# Fitting a minibinder to an acidic face of a DUF3775 protein

How does a small protein hold on to a surface crowded with negative charge? This site, on a DUF3775 domain-containing protein from Sphingomonadales, is rich in aspartate and glutamate, with a few hydrophobic side chains among them. Salt bridges must compete with water, while nonpolar contacts depend on a close fit.

Target sequence: MDRRSILASLLAFDRPLPELNDALDGLEWSDEPVETLRRTHIAAVVRRFAAATLTAGEVEAWASLVESREDLGFEPRHEEAIADALFDLGNPDLQGALHEIVDDLLEALEG

The starting binder has 90 residues and is rich in arginine: MRVLRRFRRRYRRFIRRRRFRGGRGLRRLPGFKEDADRLRELKAQYYFLKREAHRTKDPEVMRAYKEVEDEYLEFKERLRERVREARARQ

The two are predicted to dock like this:
């Protein structure tokens, strides 16, 4: 898979994390933002957690992986909301248990 | 950390572009503002050194990456415990 396709798959979280990590490890380093992390990507992950199709651990690992990518840009004019959401997801229990903050997260993302 | 001095320009560019956050809720808890800043700092060091270890294949950088990883994970675990206790008092 090429870089754009791998990053699109990461953002959609349509594959298990081990597969995503393996694919990402195969890429040469780049800081060129060729895909854009959008509020909808994060909201979808939060909703999957709320529906119990993702565990809190999977959400934490996904948020950390996405946050680490230099080849992802943030949706214009929503950079702070995205950064704050990534912190909340990647640091459960510091902002409250994830199940307790779902509604606040979705409200912040849907502006 | 000595390895980060080797990469000072790259590290400064990295943190400027990434705008890492320390958590608004954590900063509002009495006594945790400095911990939020430290968490942000450790995270930035961790992600940067992870990248540099993979990019350079340098054993010294890999060792620094693993040291910061351990420090970051230990700090987070201790912080979770302290936050849990602080919230129980509220």
């Amino acid at each position: 898979m090429d870089r754009r396709s791998i990053l699109a798959s990461l953002l959609a979280f349509d594959r298990p994390l081990p597969e995503l990590n393996d694919a990402l490890d195969g890429l040469e380093w780049s800081d060129e933002p060729v895909e854009t992390l959008r509020r909808t990507h994060i909201a979808a992950v939060v909703r999957r957690f709320a529906a119990a199709t993702l565990t809190a651990g999977e959400v934490e690992a996904w948020a950390s992986l996405v946050e680490s990518r230099e080849d992802l840009g943030f949706e214009p004019r929503h950079e702070e909301a995205i950064a704050d959401a990534l912190f909340d997801l990647g640091n459960p229990d510091l902002q409250g248990a994830l199940h307790e903050i779902v509604d606040d997260l979705l409200e912040a993302l849907e502006g | 950390m000595r390895v980060l001095r080797r990469f000072r320009r790259r590290y400064r560019r990295f943190i400027r572009r990434r705008r890492f956050r320390g958590g608004r809720g954590l900063r509002r808890l009495p006594g945790f503002k400095e911990d939020a800043d430290r968490l942000r700092e450790l995270k930035a060091q961790y992600y940067f050194l992870k990248r540099e270890a993979h990019r350079t294949k340098d054993p010294e950088v890999m060792r620094a990456y693993k040291e910061v990883e351990d420090e970051y994970l230990e700090f987070k675990e201790r912080l979770r415990e302290r936050v849990r206790e602080a919230r129980a008092r509220q």

All structures and outcomes here are computed predictions, with no binding measurements behind them. Each design is made from, and compared with, the best one so far, called the template. Edits always refer to the binder.

## The binder's loop and neighboring helices

Loop residue R21 lies against target A83 and forms a salt bridge with target D84, while Y47 in helix 3 packs on target E67 and S68 and hydrogen-bonds to E67. What does R21Y + Y47E do?

Result: The design is predicted to bind more weakly. Both new side chains only graze the target. Losing a salt bridge and placing a carboxylate near target E67 could each contribute.

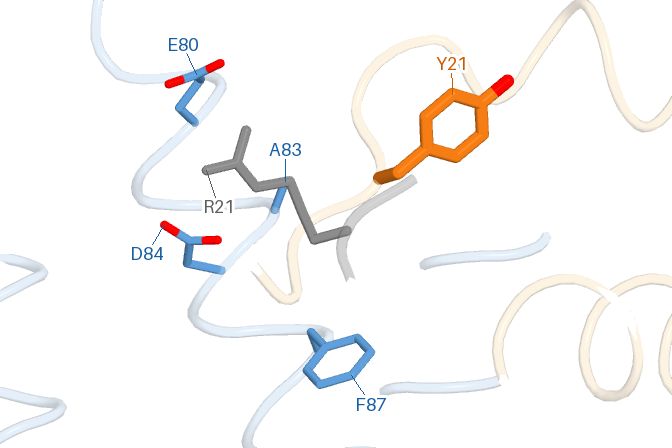
R21Y near target A83, D84 and F87, with the old side chain gray, the new one orange and target residues blue. In every panel, a dashed line is a polar contact in that particular model; the text counts only contacts that most of the models share.

G25 in helix 2 just brushes target Q95. Does adding a methyl group with G25A matter?

Result: Tighter binding is predicted, and G25A enters the template. The contact with target Q95 stays marginal and does not explain the gain. Alanine may instead steady the helix.

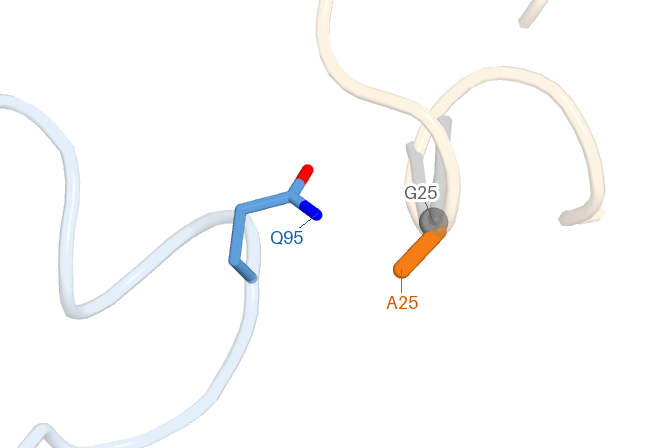
G25A beside target Q95.

Loop residue G22 grazes target F87, and R51 in helix 3 rests on target W29 and pairs with target E70. How does G22I + R51H fare?

Result: Predicted binding is about the same, so the template stays. I22 packs on target F87, while H51 lies against target E70 and hydrogen-bonds to the backbone of target S68. These contacts may offset the ones arginine gives up.

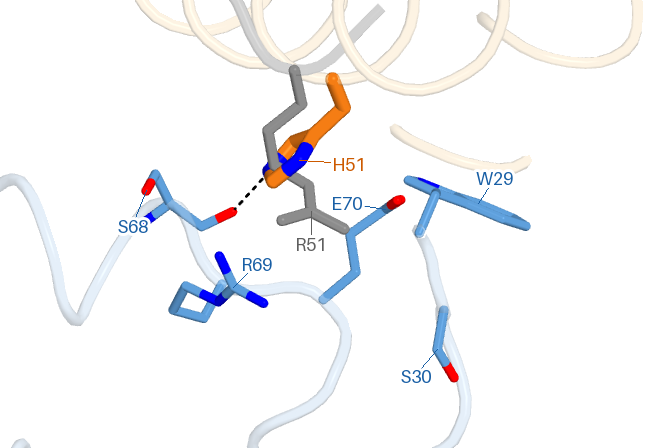
R51H among target W29, S68, R69 and E70.

A25 sits at the edge of target Q95, and R80 in helix 4 forms a salt bridge with target D93. What follows from A25H + R80F?

Result: This pair is predicted to bind more weakly. H25 packs on target Q95, and F80 on target N91, D93 and L94. The added packing may not repay the lost salt bridge, and binder K43 and Y47 also stop packing on target E67.

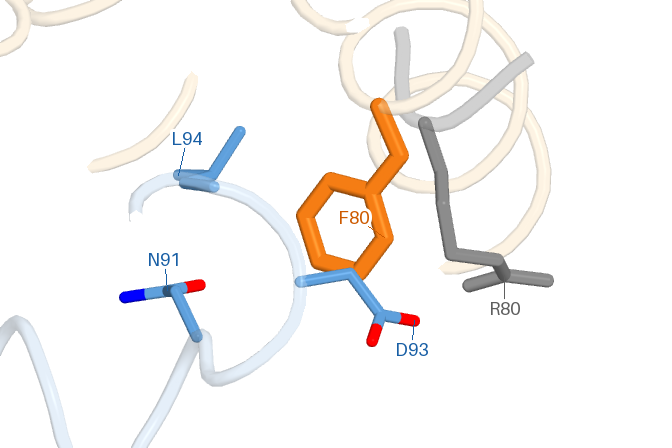
R80F near target N91, D93 and L94.

In the loop, R19 leans on target F74. What happens with the uncharged side chain of R19M?

Result: Weaker binding is predicted. M19 finds no lasting contact, and binder K43 and Y47 lose their packing on target E67. The cost may come from this wider rearrangement more than from arginine's own contact.

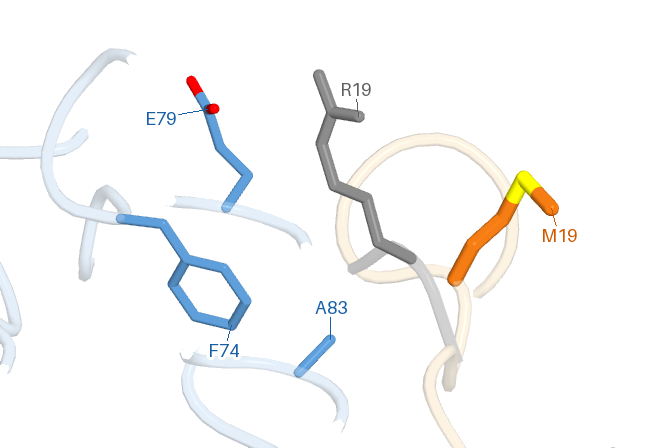
R19M near target F74, E79 and A83.

## Around the target's E67, L94 and W29

G22 is barely in reach of target F87, whereas Y47 spreads across target S64, E67 and S68. What is the effect of G22W + Y47Q?

Result: The design is predicted to bind much more weakly. Both new residues hydrogen-bond to target E67, but the binder shifts, and its F20, L39 and K43 lose packing contacts. Tryptophan may be too bulky here, or glutamine a poor substitute for the ring. Both replacements of Y47 reduce its packing, though neither comes alone.

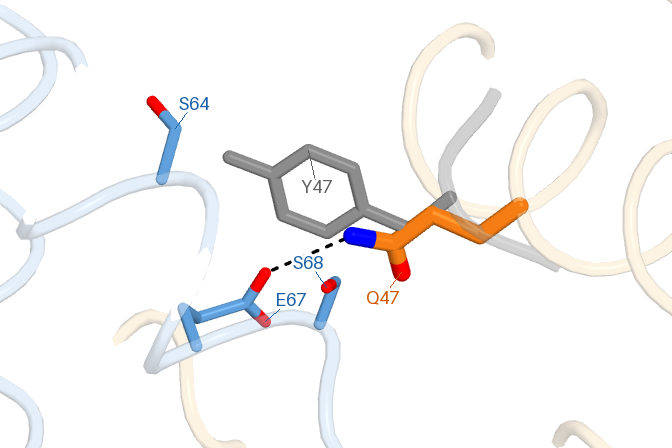
Y47Q facing target S64, E67 and S68.

L79 in helix 4 meets target L94, leucine against leucine. How does an aromatic ring, L79F, compare?

Result: It is predicted to bind more weakly. F79 still packs on target L94, but binder K43 and Y47 no longer pack on target E67. The larger side chain may alter how the binder sits.

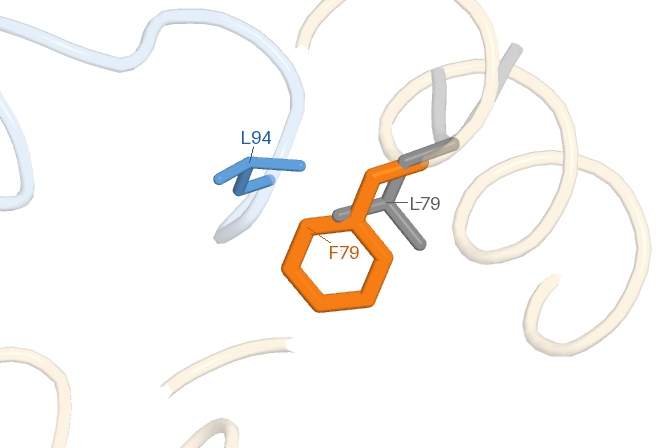
L79F against target L94.

Loop residue G23 lightly touches target F87 and Q95, and R55 in helix 3 lies on target W29. What comes of G23L + R55K?

Result: Much weaker binding is predicted. L23 packs on target F87 and K55 stays on target W29, although binder H54 loses a hydrogen bond to the backbone of target D25. The contacts hardly explain so large a drop. The loop may need glycine's flexibility, or lysine may cover the tryptophan less well.

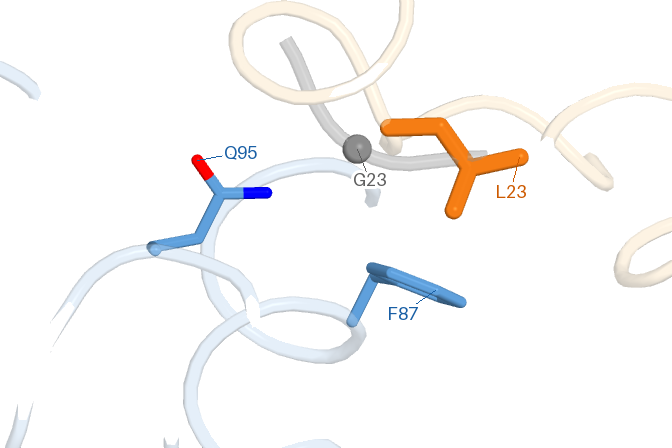
G23L near target F87 and Q95.

R51 combines packing on target W29 with a salt bridge to target E70. What does R51Y change?

Result: The design is predicted to bind more weakly. Y51 packs on target W29, S68 and R69 and hydrogen-bonds to the backbone of the last two, but the salt bridge goes. Histidine also drops that bridge, with no net cost alongside G22I, so tyrosine's bulk may matter as well as charge.

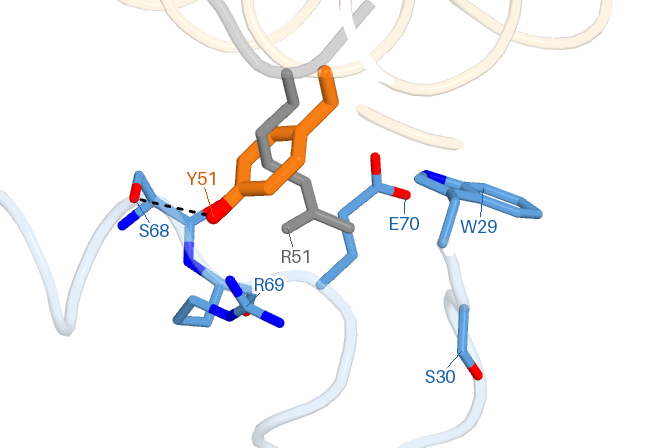
R51Y among target W29, S68, R69 and E70.

A25 has only its faint contact with target Q95, and K76 in helix 4 pairs with target E60. Where does A25R + K76E lead?

Result: Predicted binding is essentially unchanged, and neither edit is kept. R25 packs on target Q95, while E76 has no stable partner. Either the salt bridge to target E60 is worth little, or the new arginine compensates.

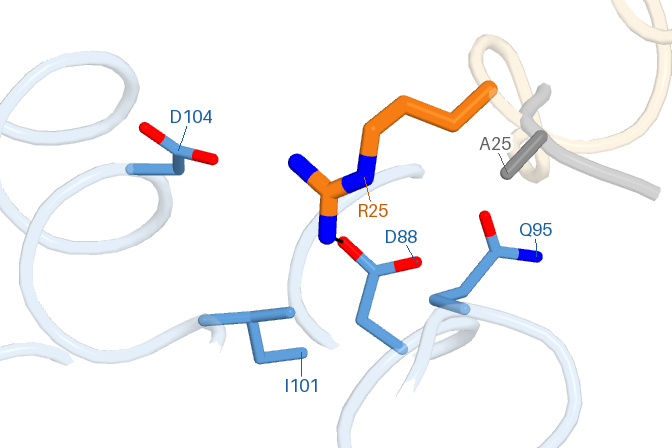
A25R near target D88, Q95 and D104.

## Helices 1 and 3 and the patch around target D84

R10 in helix 1 skims target W29, and A36 in helix 3 has no regular target contact. What do two modest edits, R10K + A36V, do?

Result: The design is predicted to bind much more tightly, and both edits join G25A in the template. K10 packs on target W29, V36 just reaches target F87, and binder R24 gains packing on target E80. Lysine's chain may suit the tryptophan ring, while valine may fill space near the phenylalanine. The gain belongs to the pair, and comes despite K43 and Y47 losing their packing on target E67.

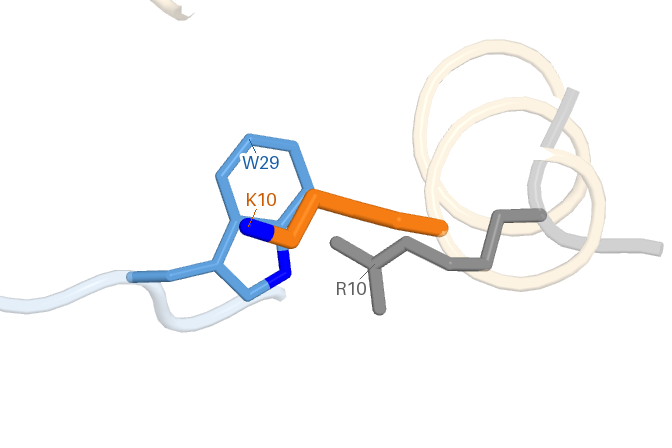
R10K beside target W29.

Loop residue F20 packs on target E67 and S68, and R24 in helix 2 forms salt bridges with target E80 and D84. How does F20H + R24Y turn out?

Result: Binding is predicted to be weaker. The binder changes position, H20 moves to target E79, and K10 leaves target W29. Y24 keeps the packing and the backbone hydrogen bond to target D84, but cannot form salt bridges, a plausible part of the loss.

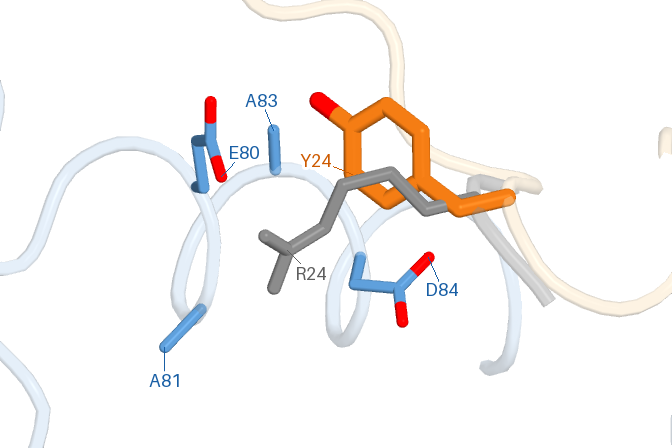
R24Y near target E80, A83 and D84.

K10 now rests on target W29, and L39 in helix 3 on target F87. What about K10R + L39V?

Result: This design is predicted to bind much more weakly. Both new residues keep those partners, so the contacts reveal little. Valine's shorter reach may loosen the fit, or lysine may suit position 10 better, consistent with the R10K + A36V design.

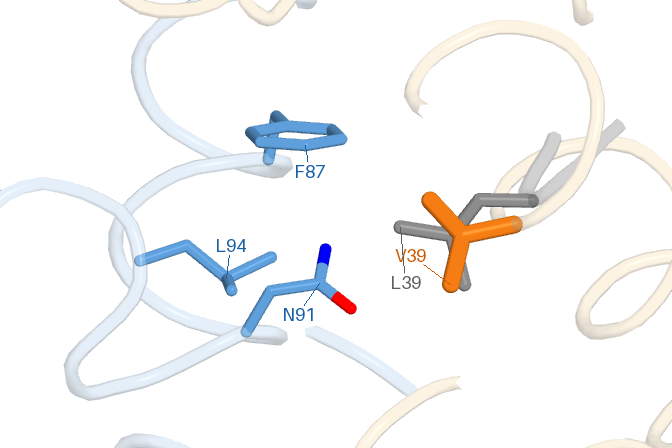
L39V near target F87, N91 and L94.

## Helix 4 and the contacts near target N91 and D31

In helix 4, Y72 scarcely touches target N91, and L73 has no steady partner on the target. Does Y72I + L73K make a difference?

Result: The design is predicted to bind more tightly and becomes the template. Neither new residue holds a target contact, but binder K43 gains a hydrogen bond to target N91, and Y47 one to target E67. The effect is probably indirect, through helix packing or added positive charge.

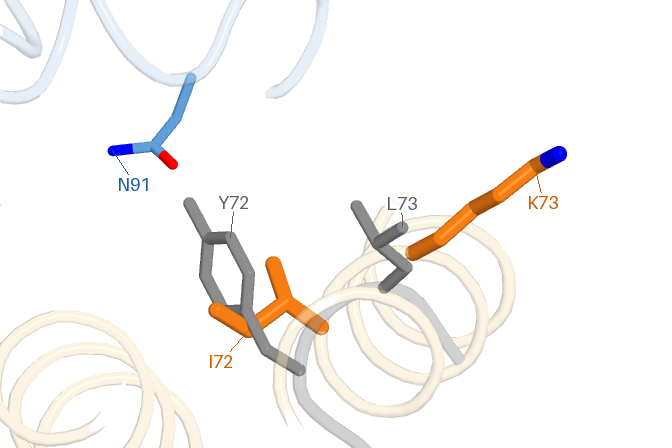
Y72I + L73K near target N91.

R13 in helix 1 forms a salt bridge with target D31, and V83 in helix 4 grazes target L94. What happens with R13L + V83D?

Result: Far weaker binding is predicted. Neither replacement keeps a contact, and binder F20, R24 and F48 lose packing. Removing a salt bridge and adding negative charge near an acidic target are both likely costs.

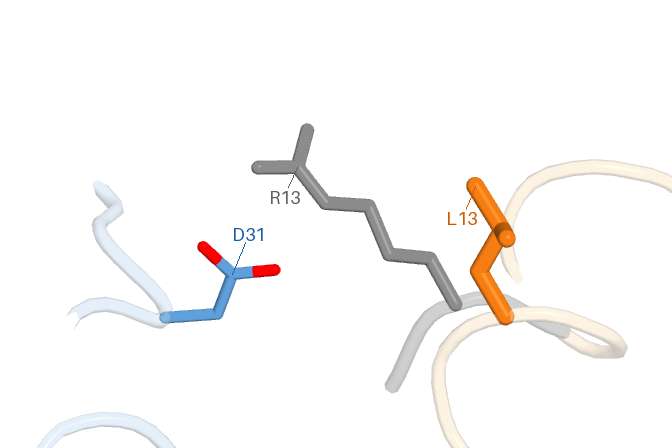
R13L near target D31.

R19 has no persistent target contact in this template. What does R19N do?

Result: The design is predicted to bind about as tightly, and the template stands. N19 also stays clear of the target, suggesting that arginine is dispensable here. The earlier R19M design starts from a template in which R19 still touches target F74, which may explain the difference.

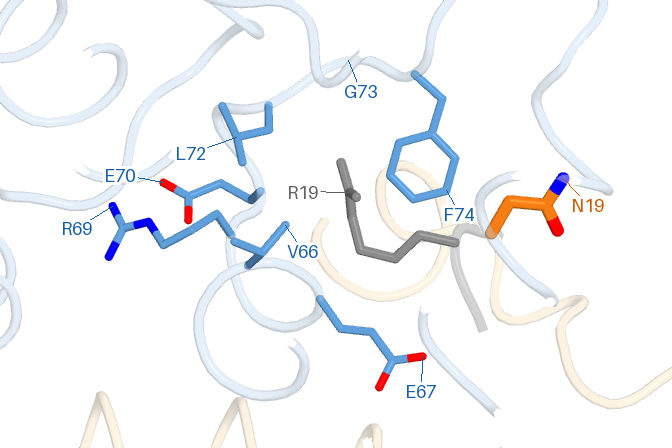
R19N near target E67, R69, E70 and F74.

## What this surface asks of a binder

The best design carries R10K + G25A + A36V + Y72I + L73K. It is predicted to bind much more tightly than the start, with a confidently modelled interface.

Final sequence: MRVLRRFRRKYRRFIRRRRFRGGRALRRLPGFKEDVDRLRELKAQYYFLKREAHRTKDPEVMRAYKEVEDEIKEFKERLRERVREARARQ

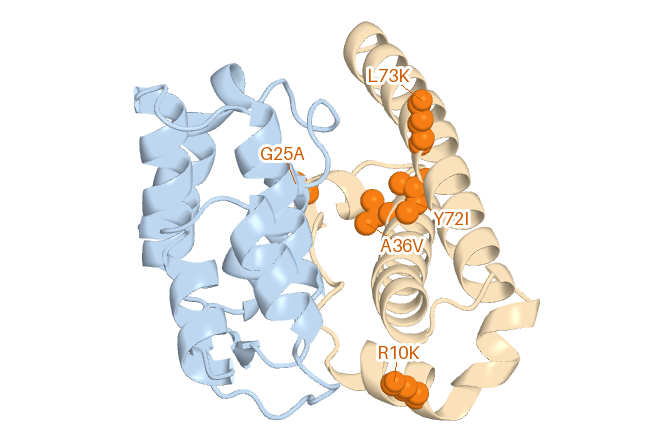
The final complex, with the target pale blue, the binder pale orange and the side chains that differ from the start as orange spheres.

The predictions favor positive side chains facing the target's carboxylates: binder R13 and R17 at target D31, and R24 at target E80 and D84. Target W29 is covered by rings and long side chains from binder K10, F14, F48 and R51. Binder leucines 39 and 79 suit target F87 and L94, while the rings of F20 and Y47 lie on target E67. Hydrogen bonds from binder K43 and K76 hold target N91. Small or indirect edits, such as alanine in helix 2, can also help.

The predictions disfavor extra bulk at binder positions 51 and 79, even when it keeps or adds contacts. With less certainty, because the edits come in pairs, they also argue against acids at 47 and 83, removing the charge at 13 or 24, shortening L39, and putting tryptophan at 22 or leucine at 23.